# Designing a minibinder for a DUF3223 domain

This site on a DUF3223 domain-containing protein from Alphaproteobacteria poses a mixed chemical problem. A loop bearing valine, proline and phenylalanine lies near histidines, serines and charges of both signs. A binder must cover the nonpolar surface while offering partners to any polar groups it removes from water.

Target: MPMGKARRISLTTRSFAKAGDATAFFTAMLNRYNIGDQVSDQDAEDLLALLERHDEYEEKAAGGILGFEVNKPPADVPQFSKKCFWVLKRNGSRIDFSIGHCLKPKPYD

Starting binder, 65 residues with three helices: QINPSSEDYDRAMEILEEMRQAVEAEDLERIRALVDKAVELASVALLPEDFREVYLRYRRLKEAQ

In silico complex, binder last:
Amino acid sequence: MPMGKARRISLTTRSFAKAGDATAFFTAMLNRYNIGDQVSDQDAEDLLALLERHDEYEEKAAGGILGFEVNKPPADVPQFSKKCFWVLKRNGSRIDFSIGHCLKPKPYD
Amino acid sequence: QINPSSEDYDRAMEILEEMRQAVEAEDLERIRALVDKAVELASVALLPEDFREVYLRYRRLKEAQ
Repeated sequence: MPMGKARRISLTTRSFAKAGDATAFFTAMLNRYNIGDQVSDQDAEDLLALLERHDEYEEKAAGGILGFEVNKPPADVPQFSKKCFWVLKRNGSRIDFSIGHCLKPKPYD
Repeated sequence: QINPSSEDYDRAMEILEEMRQAVEAEDLERIRALVDKAVELASVALLPEDFREVYLRYRRLKEAQ
């Protein structure tokens, strides 16, 4: 999908002329938080809109979303990143998701 | 701090595809080399879920030996 044409990204909260702009936007958002920080309500609106693109959204949202945090990725594998977003669920559980996975090409782009 | 580009995303996707192919081929030494490379690139952190998934497949292959 990459070269020759810009891939527009349209979220419920905002739009980006190309996927690289969306990547930069959410990477900058992630960089503003430290390990253990809860994401602000304002940023959470954009993260929910991003998360809705995830092909496993039903799993990520199961049980109800309370909010988001930034924390270390799961420790059971090598650290392919130093921090990532996590969904905070109503029952106290957490599940990670990644910017790049949410921005993979979709038919509706 | 790095601003990712479309080239950073494309580079990560290329390595991910190479890792997937090496897992399909059950080429353990190639997978290990690609994991070492991916850890350095994935520090800019676009696709940790996808790299974790393929790493777990590699771990299962190692355990089957």

The structures and binding effects described here come from a prediction model, so they are plausible guesses rather than measurements. Every edit is in the binder, and each variant is built from and compared with the current lead, initially the starting design.

## Y55R

Y55, in helix 3, rests against target V77, P78 and F80. It would seem that Y55R leaves predicted affinity much lower. The model finds no reliable binding arrangement, probably because a flexible, charged arginine cannot replace an aromatic ring against this nonpolar loop.

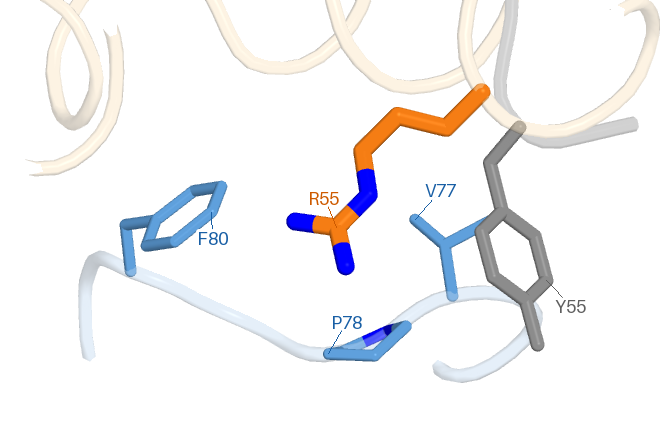
Y55R is shown with the old side chain gray, the new one orange, and target V77, P78 and F80 blue. Only one of the repeated predictions is pictured each time, with dashes for its possible hydrogen bonds; only those that persist from model to model count as bonds in the text.

## D10K+D50Q

D10, in helix 1, has no consistent target partner. D50, in helix 3, touches and hydrogen-bonds to target H101 and forms a salt bridge with target K104. D10K+D50Q leaves the binder's modelled hold far looser, and its placement becomes uncertain. Losing the charge at position 50 is the likelier cause, although the edits are not separated.

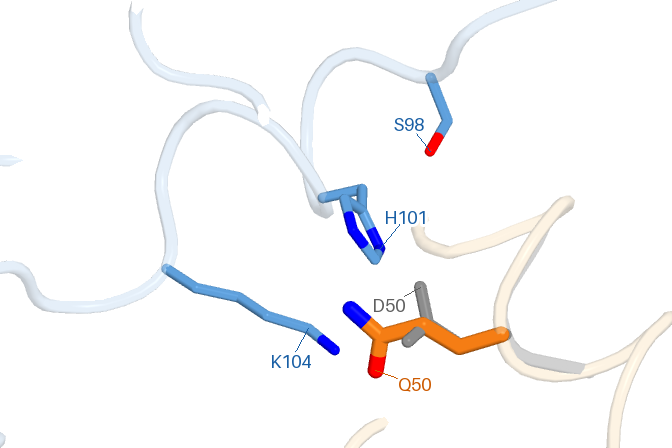
D50Q is overlaid on the lead's pose beside target S98, H101 and K104.

## E49D+R59K

In helix 3, E49 lies against target F97, hydrogen-bonds to target H54 and S98, and pairs with target K60. R59 hydrogen-bonds to the backbone of target D76. As a result of E49D+R59K, computed affinity decreases.

D49 touches target S98 and bonds to the target backbone at I99, while K59 forms a salt bridge with target D76. The binder shifts, losing contacts near its N-terminus. Aspartate may be too short to reach glutamate's partners, but either edit could contribute.

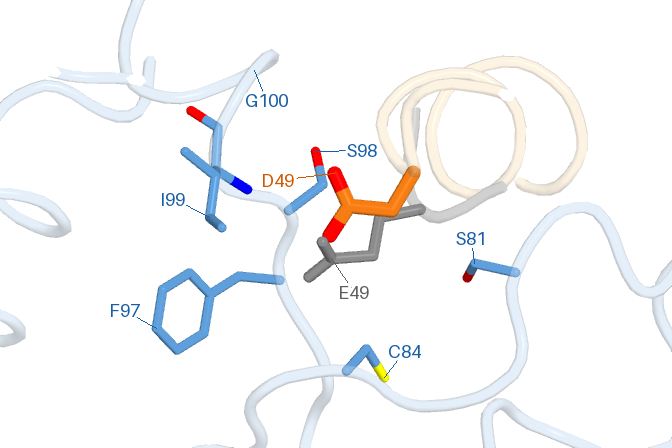
E49D appears near target F97, S98 and I99, with the old binder overlaid on the new pose.

## V39I+A45G

V39, in helix 2, touches target F80, and A45, in helix 3, touches target S81. The short version for V39I+A45G: likely much worse binding, as modelled. No dependable complex emerges. Isoleucine might crowd the target loop, or glycine might destabilize helix 3.

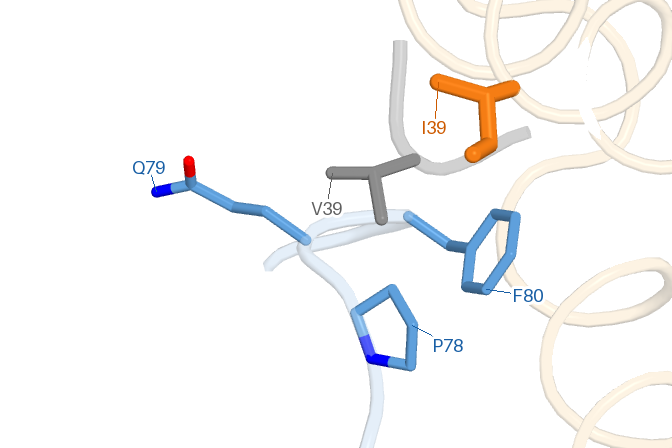
V39I is shown with target P78, Q79 and F80.

## I2L+E53R

I2, in the N-terminal loop, grazes target T27, while E53, in helix 3, makes no lasting target contact. Per the model, binding after I2L+E53R moves upward, and this variant becomes the current lead.

The L2 backbone hydrogen-bonds to target N31, and R53 forms a salt bridge with target E56, despite lying near the target's positive K60. Either new interaction could explain the gain.

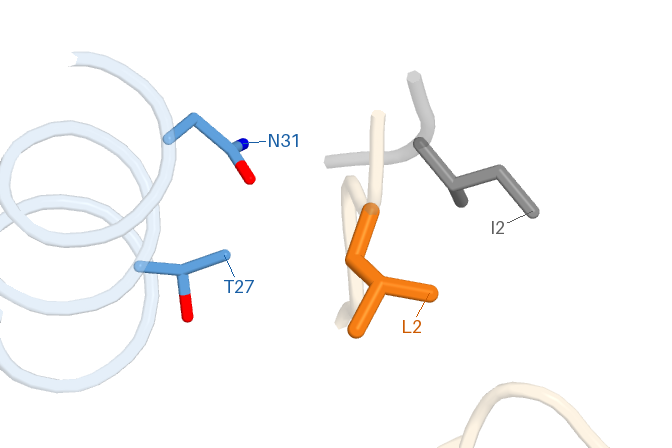
I2L appears beside target T27 and N31.

## P48A

P48, in helix 3, sits against target S81 and S98. P48A, applied to this binder, is predicted to yield a far tighter complex, and the edit is carried forward.

A48 only brushes target F80, S81 and S98, and binder E49 loses a hydrogen bond to target S98, so these contacts do not explain the gain. Proline restricts the backbone and lacks an amide hydrogen; alanine may let the helix settle more comfortably.

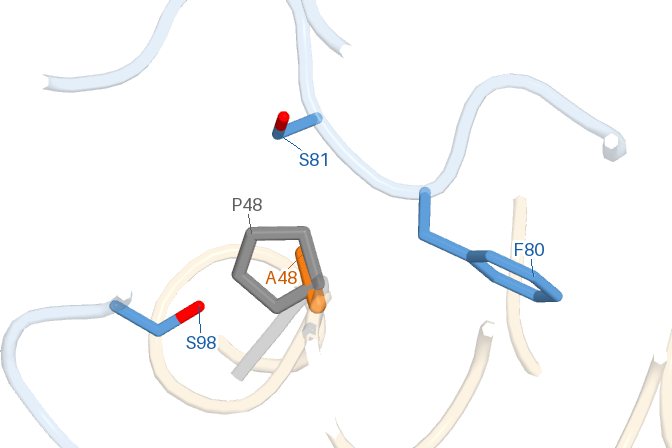
P48A is shown with target F80, S81 and S98.

## P4V+I31V

P4, in the N-terminal loop, touches target T27, while I31, in helix 2, has no regular target contact. It would seem that P4V+I31V leaves predicted affinity higher, and both edits join the current lead. Neither valine steadily touches the target, leaving the improvement unexplained.

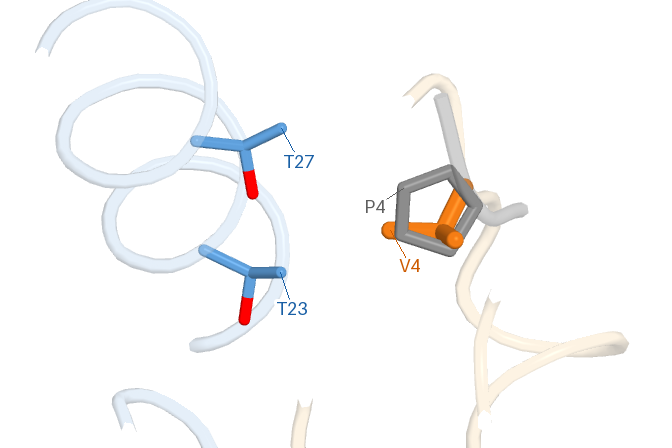
P4V appears with target T23 and T27.

## V44K+R53E

In helix 3, V44 rests on target F80 and R53 pairs with target E56. V44K+R53E leaves the modelled grip much looser than the current lead's.

K44 only skims target T27, E53 has no stable partner, and binder A45 loses its contacts with target F80 and S81. Giving up both nonpolar packing and a salt bridge plausibly explains the drop.

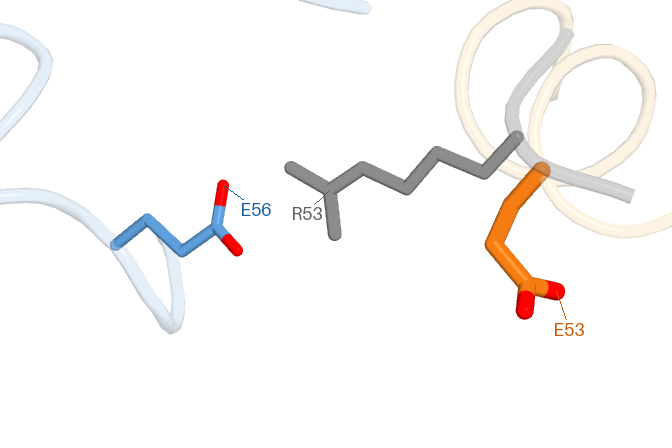
R53E is shown beside target E56.

## A45D

A45 touches target S81 and shares a backbone hydrogen bond with target F80. As a result of A45D, expected affinity decreases sharply. D45 still meets the serine, but the backbone bond disappears. Aspartate is larger and costly to strip of water, which may keep the backbones apart.

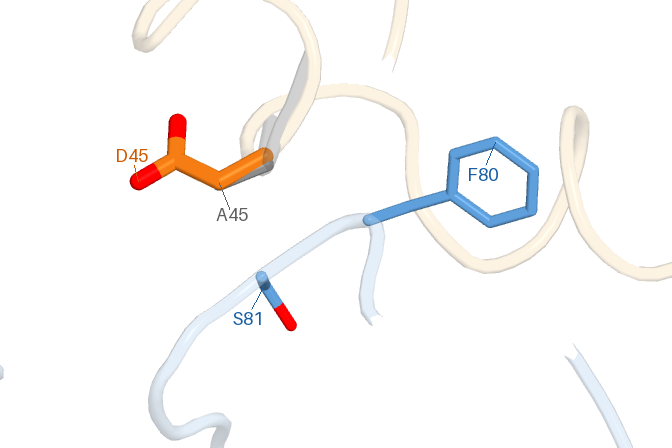
A45D appears with target F80 and S81.

## A48L+E49L

The A48 backbone hydrogen-bonds to target S98, while E49 engages target H54, K60, F97, S98 and H101. The short version for A48L+E49L: much worse predicted binding. The binder cannot be placed reliably. Leucine cannot reproduce glutamate's polar interactions, and extra bulk at position 48 may compound the problem.

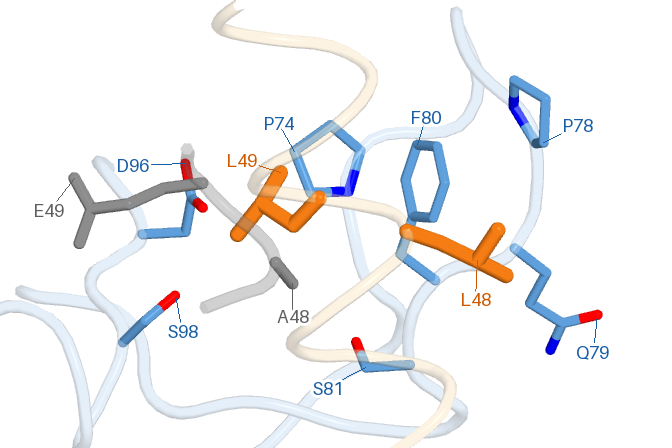
A48L+E49L is overlaid on the lead's pose near target F80, S81, D96 and S98.

## L46Y

L46, in helix 3, nestles against target T23 and I99, and its backbone bonds to those of target G100 and H101. Per the model, binding after L46Y moves downward.

Y46 keeps target T23 and G100 as partners and gains a hydrogen bond to target T27, but loses target I99 and H101. Binder A48 also loses its bond to target S98. The ring seems to fit less well than leucine, disturbing the nearby backbone.

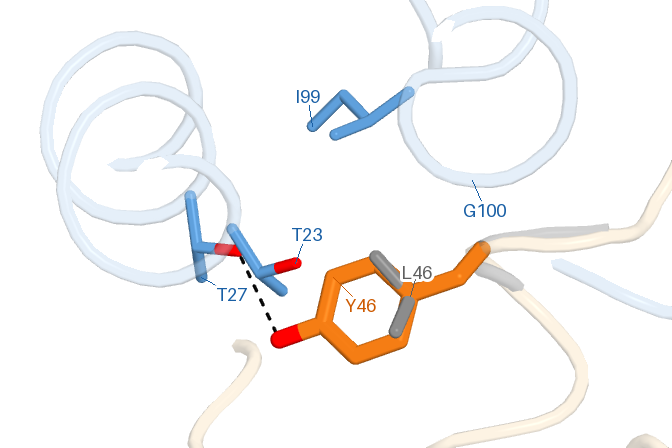
L46Y is shown with target T23, T27, I99 and G100.

## V44Q+Y55L

V44 touches target F80, and Y55 spans target V77, P78 and F80. V44Q+Y55L yields a far looser binder in the prediction.

Both new residues touch target F80, but L55 misses the rest of the loop, and binder V35, A38 and A45 also lose loop contacts. Reduced nonpolar coverage is a likely cause, with each edit's share unknown.

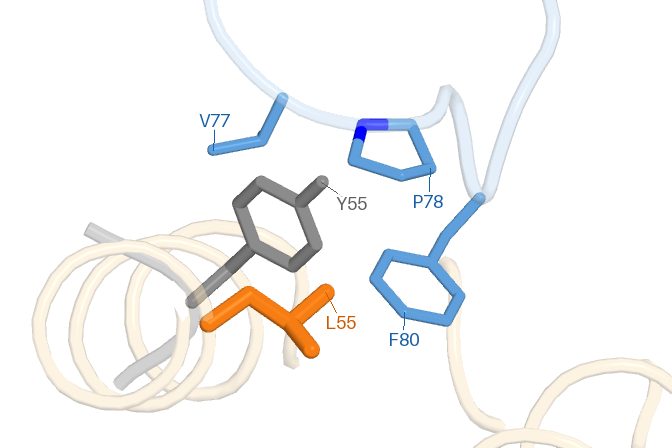
Y55L appears beside target V77, P78 and F80.

## F51A

F51, in helix 3, lies against target F80. It would seem that F51A leaves computed affinity lower. A51 still reaches that ring, but binder A45 loses its backbone bond to target F80, and binder D50 no longer rests against target H101. The larger side chain probably supports the surrounding interface.

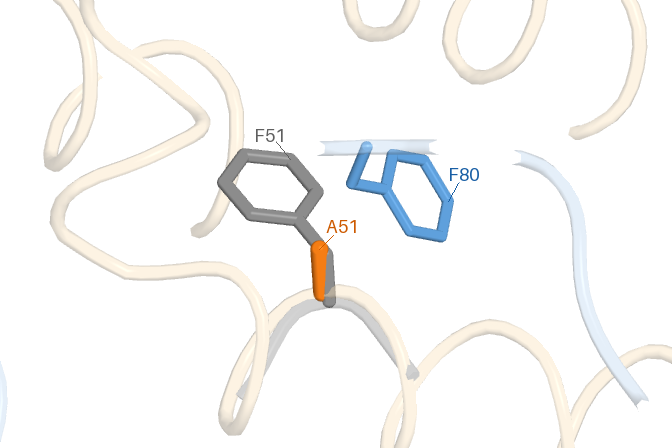
F51A is shown with target F80.

## A48N+R52F

A48 bonds through its backbone to target S98. R52, in helix 3, touches target P74 and V77 and forms a salt bridge with target D76. A48N+R52F leaves the predicted hold far looser, with no trustworthy bound structure. Phenylalanine cannot supply the charge, and asparagine may suit the helix poorly; either could be responsible.

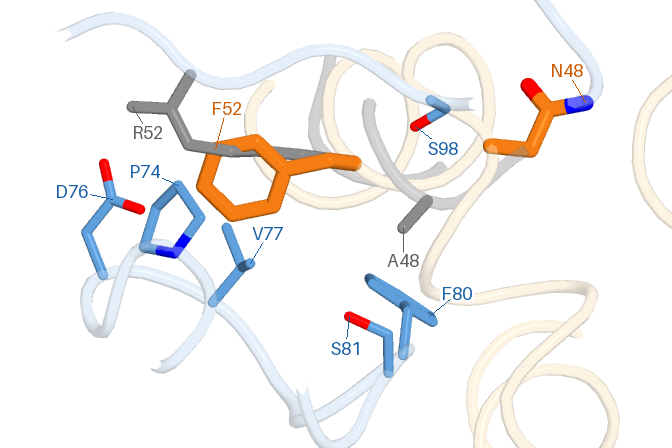
A48N+R52F is overlaid on the lead's pose near target P74, D76, V77 and S98.

## Y9S

Y9, in helix 1, makes only glancing contact with target G100 and K104. After Y9S, predicted affinity roughly holds, and the current lead is retained. S9 has no persistent target contact, suggesting that the ring contributes little here.

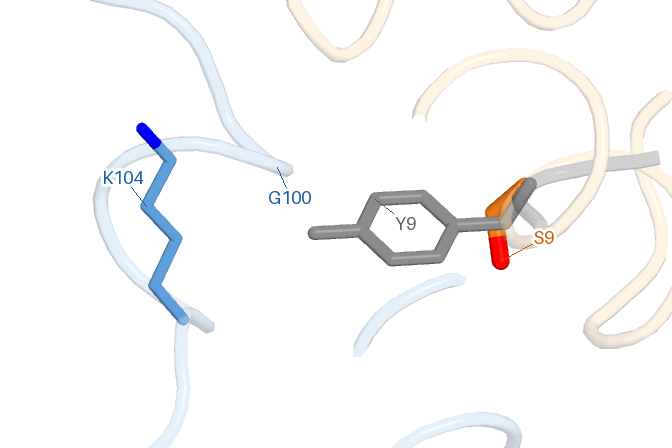
Y9S appears with target G100 and K104.

## V35A+F51N

V35, in helix 2, meets target P78, and F51 meets target F80. The short version for V35A+F51N: much worse binding is expected. The model cannot settle on a placement. Both edits remove nonpolar surface facing the same loop, which probably weakens its packing.

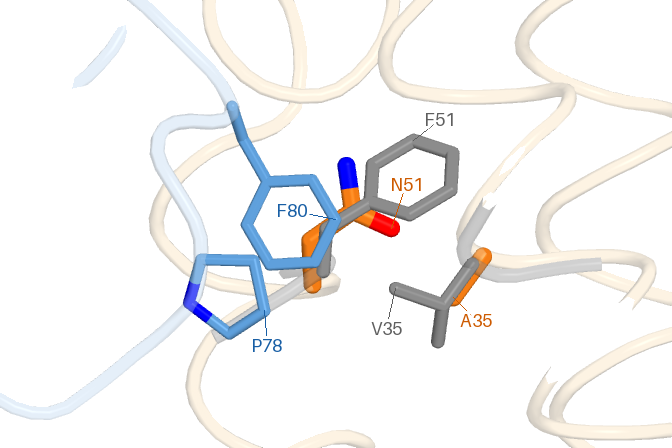
V35A+F51N is overlaid on the lead's pose beside target P78 and F80.

## L46T

L46 contacts target T23 and I99 through its side chain, and target G100 and H101 through its backbone. Per the model, binding after L46T moves downward.

T46 retains only the bond to target G100, and binder A45 and A48 lose backbone bonds too. As with tyrosine, a departure from leucine's shape appears to unsettle the neighboring backbone.

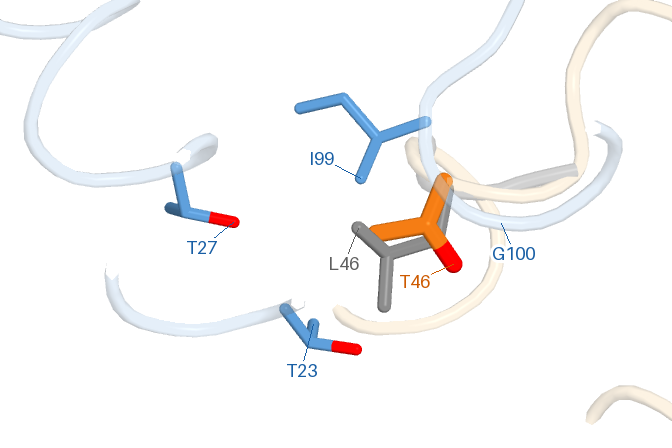
L46T is shown with target T23, T27, I99 and G100.

## What this target wants from a binder

The best design carries I2L+P4V+I31V+P48A+E53R and is predicted to bind far better than the start, with a confidently modelled interface.

Final binder: QLNVSSEDYDRAMEILEEMRQAVEAEDLERVRALVDKAVELASVALLAEDFRRVYLRYRRLKEAQ

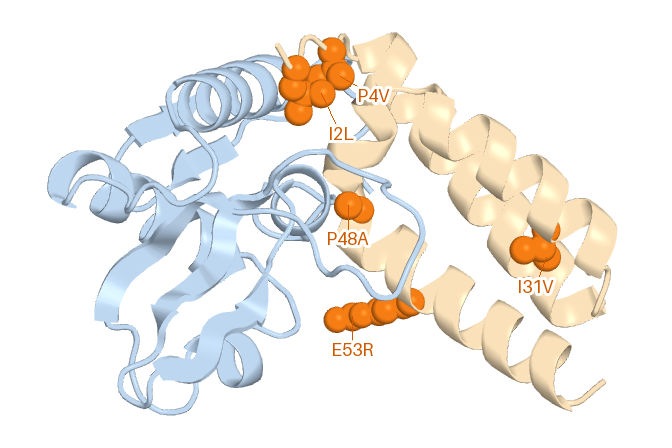
The final complex shows the target in pale blue, the binder in pale orange, and side chains that differ from the start as orange spheres.

The predictions favor an interface carried mainly by helix 3. Aromatic F51 and Y55, supported by nonpolar V35, A38, V39 and V44, cover the target loop from V77 to F80. Variants that shrink these residues or make them polar fare worse wherever tried.

The models also favor close backbone pairing, with alanine at binder positions 45 and 48 and leucine at 46. Aspartate at 45, tyrosine or threonine at 46, and proline at 48 are best avoided, each on the evidence of a single edit.

Finally, the favored charges complement the target: binder E49 and D50 face target K60 and K104, while binder R52 and R53 face target D76 and E56. Because this evidence comes from paired edits, the predictions support keeping the overall pattern more firmly than any individual salt bridge.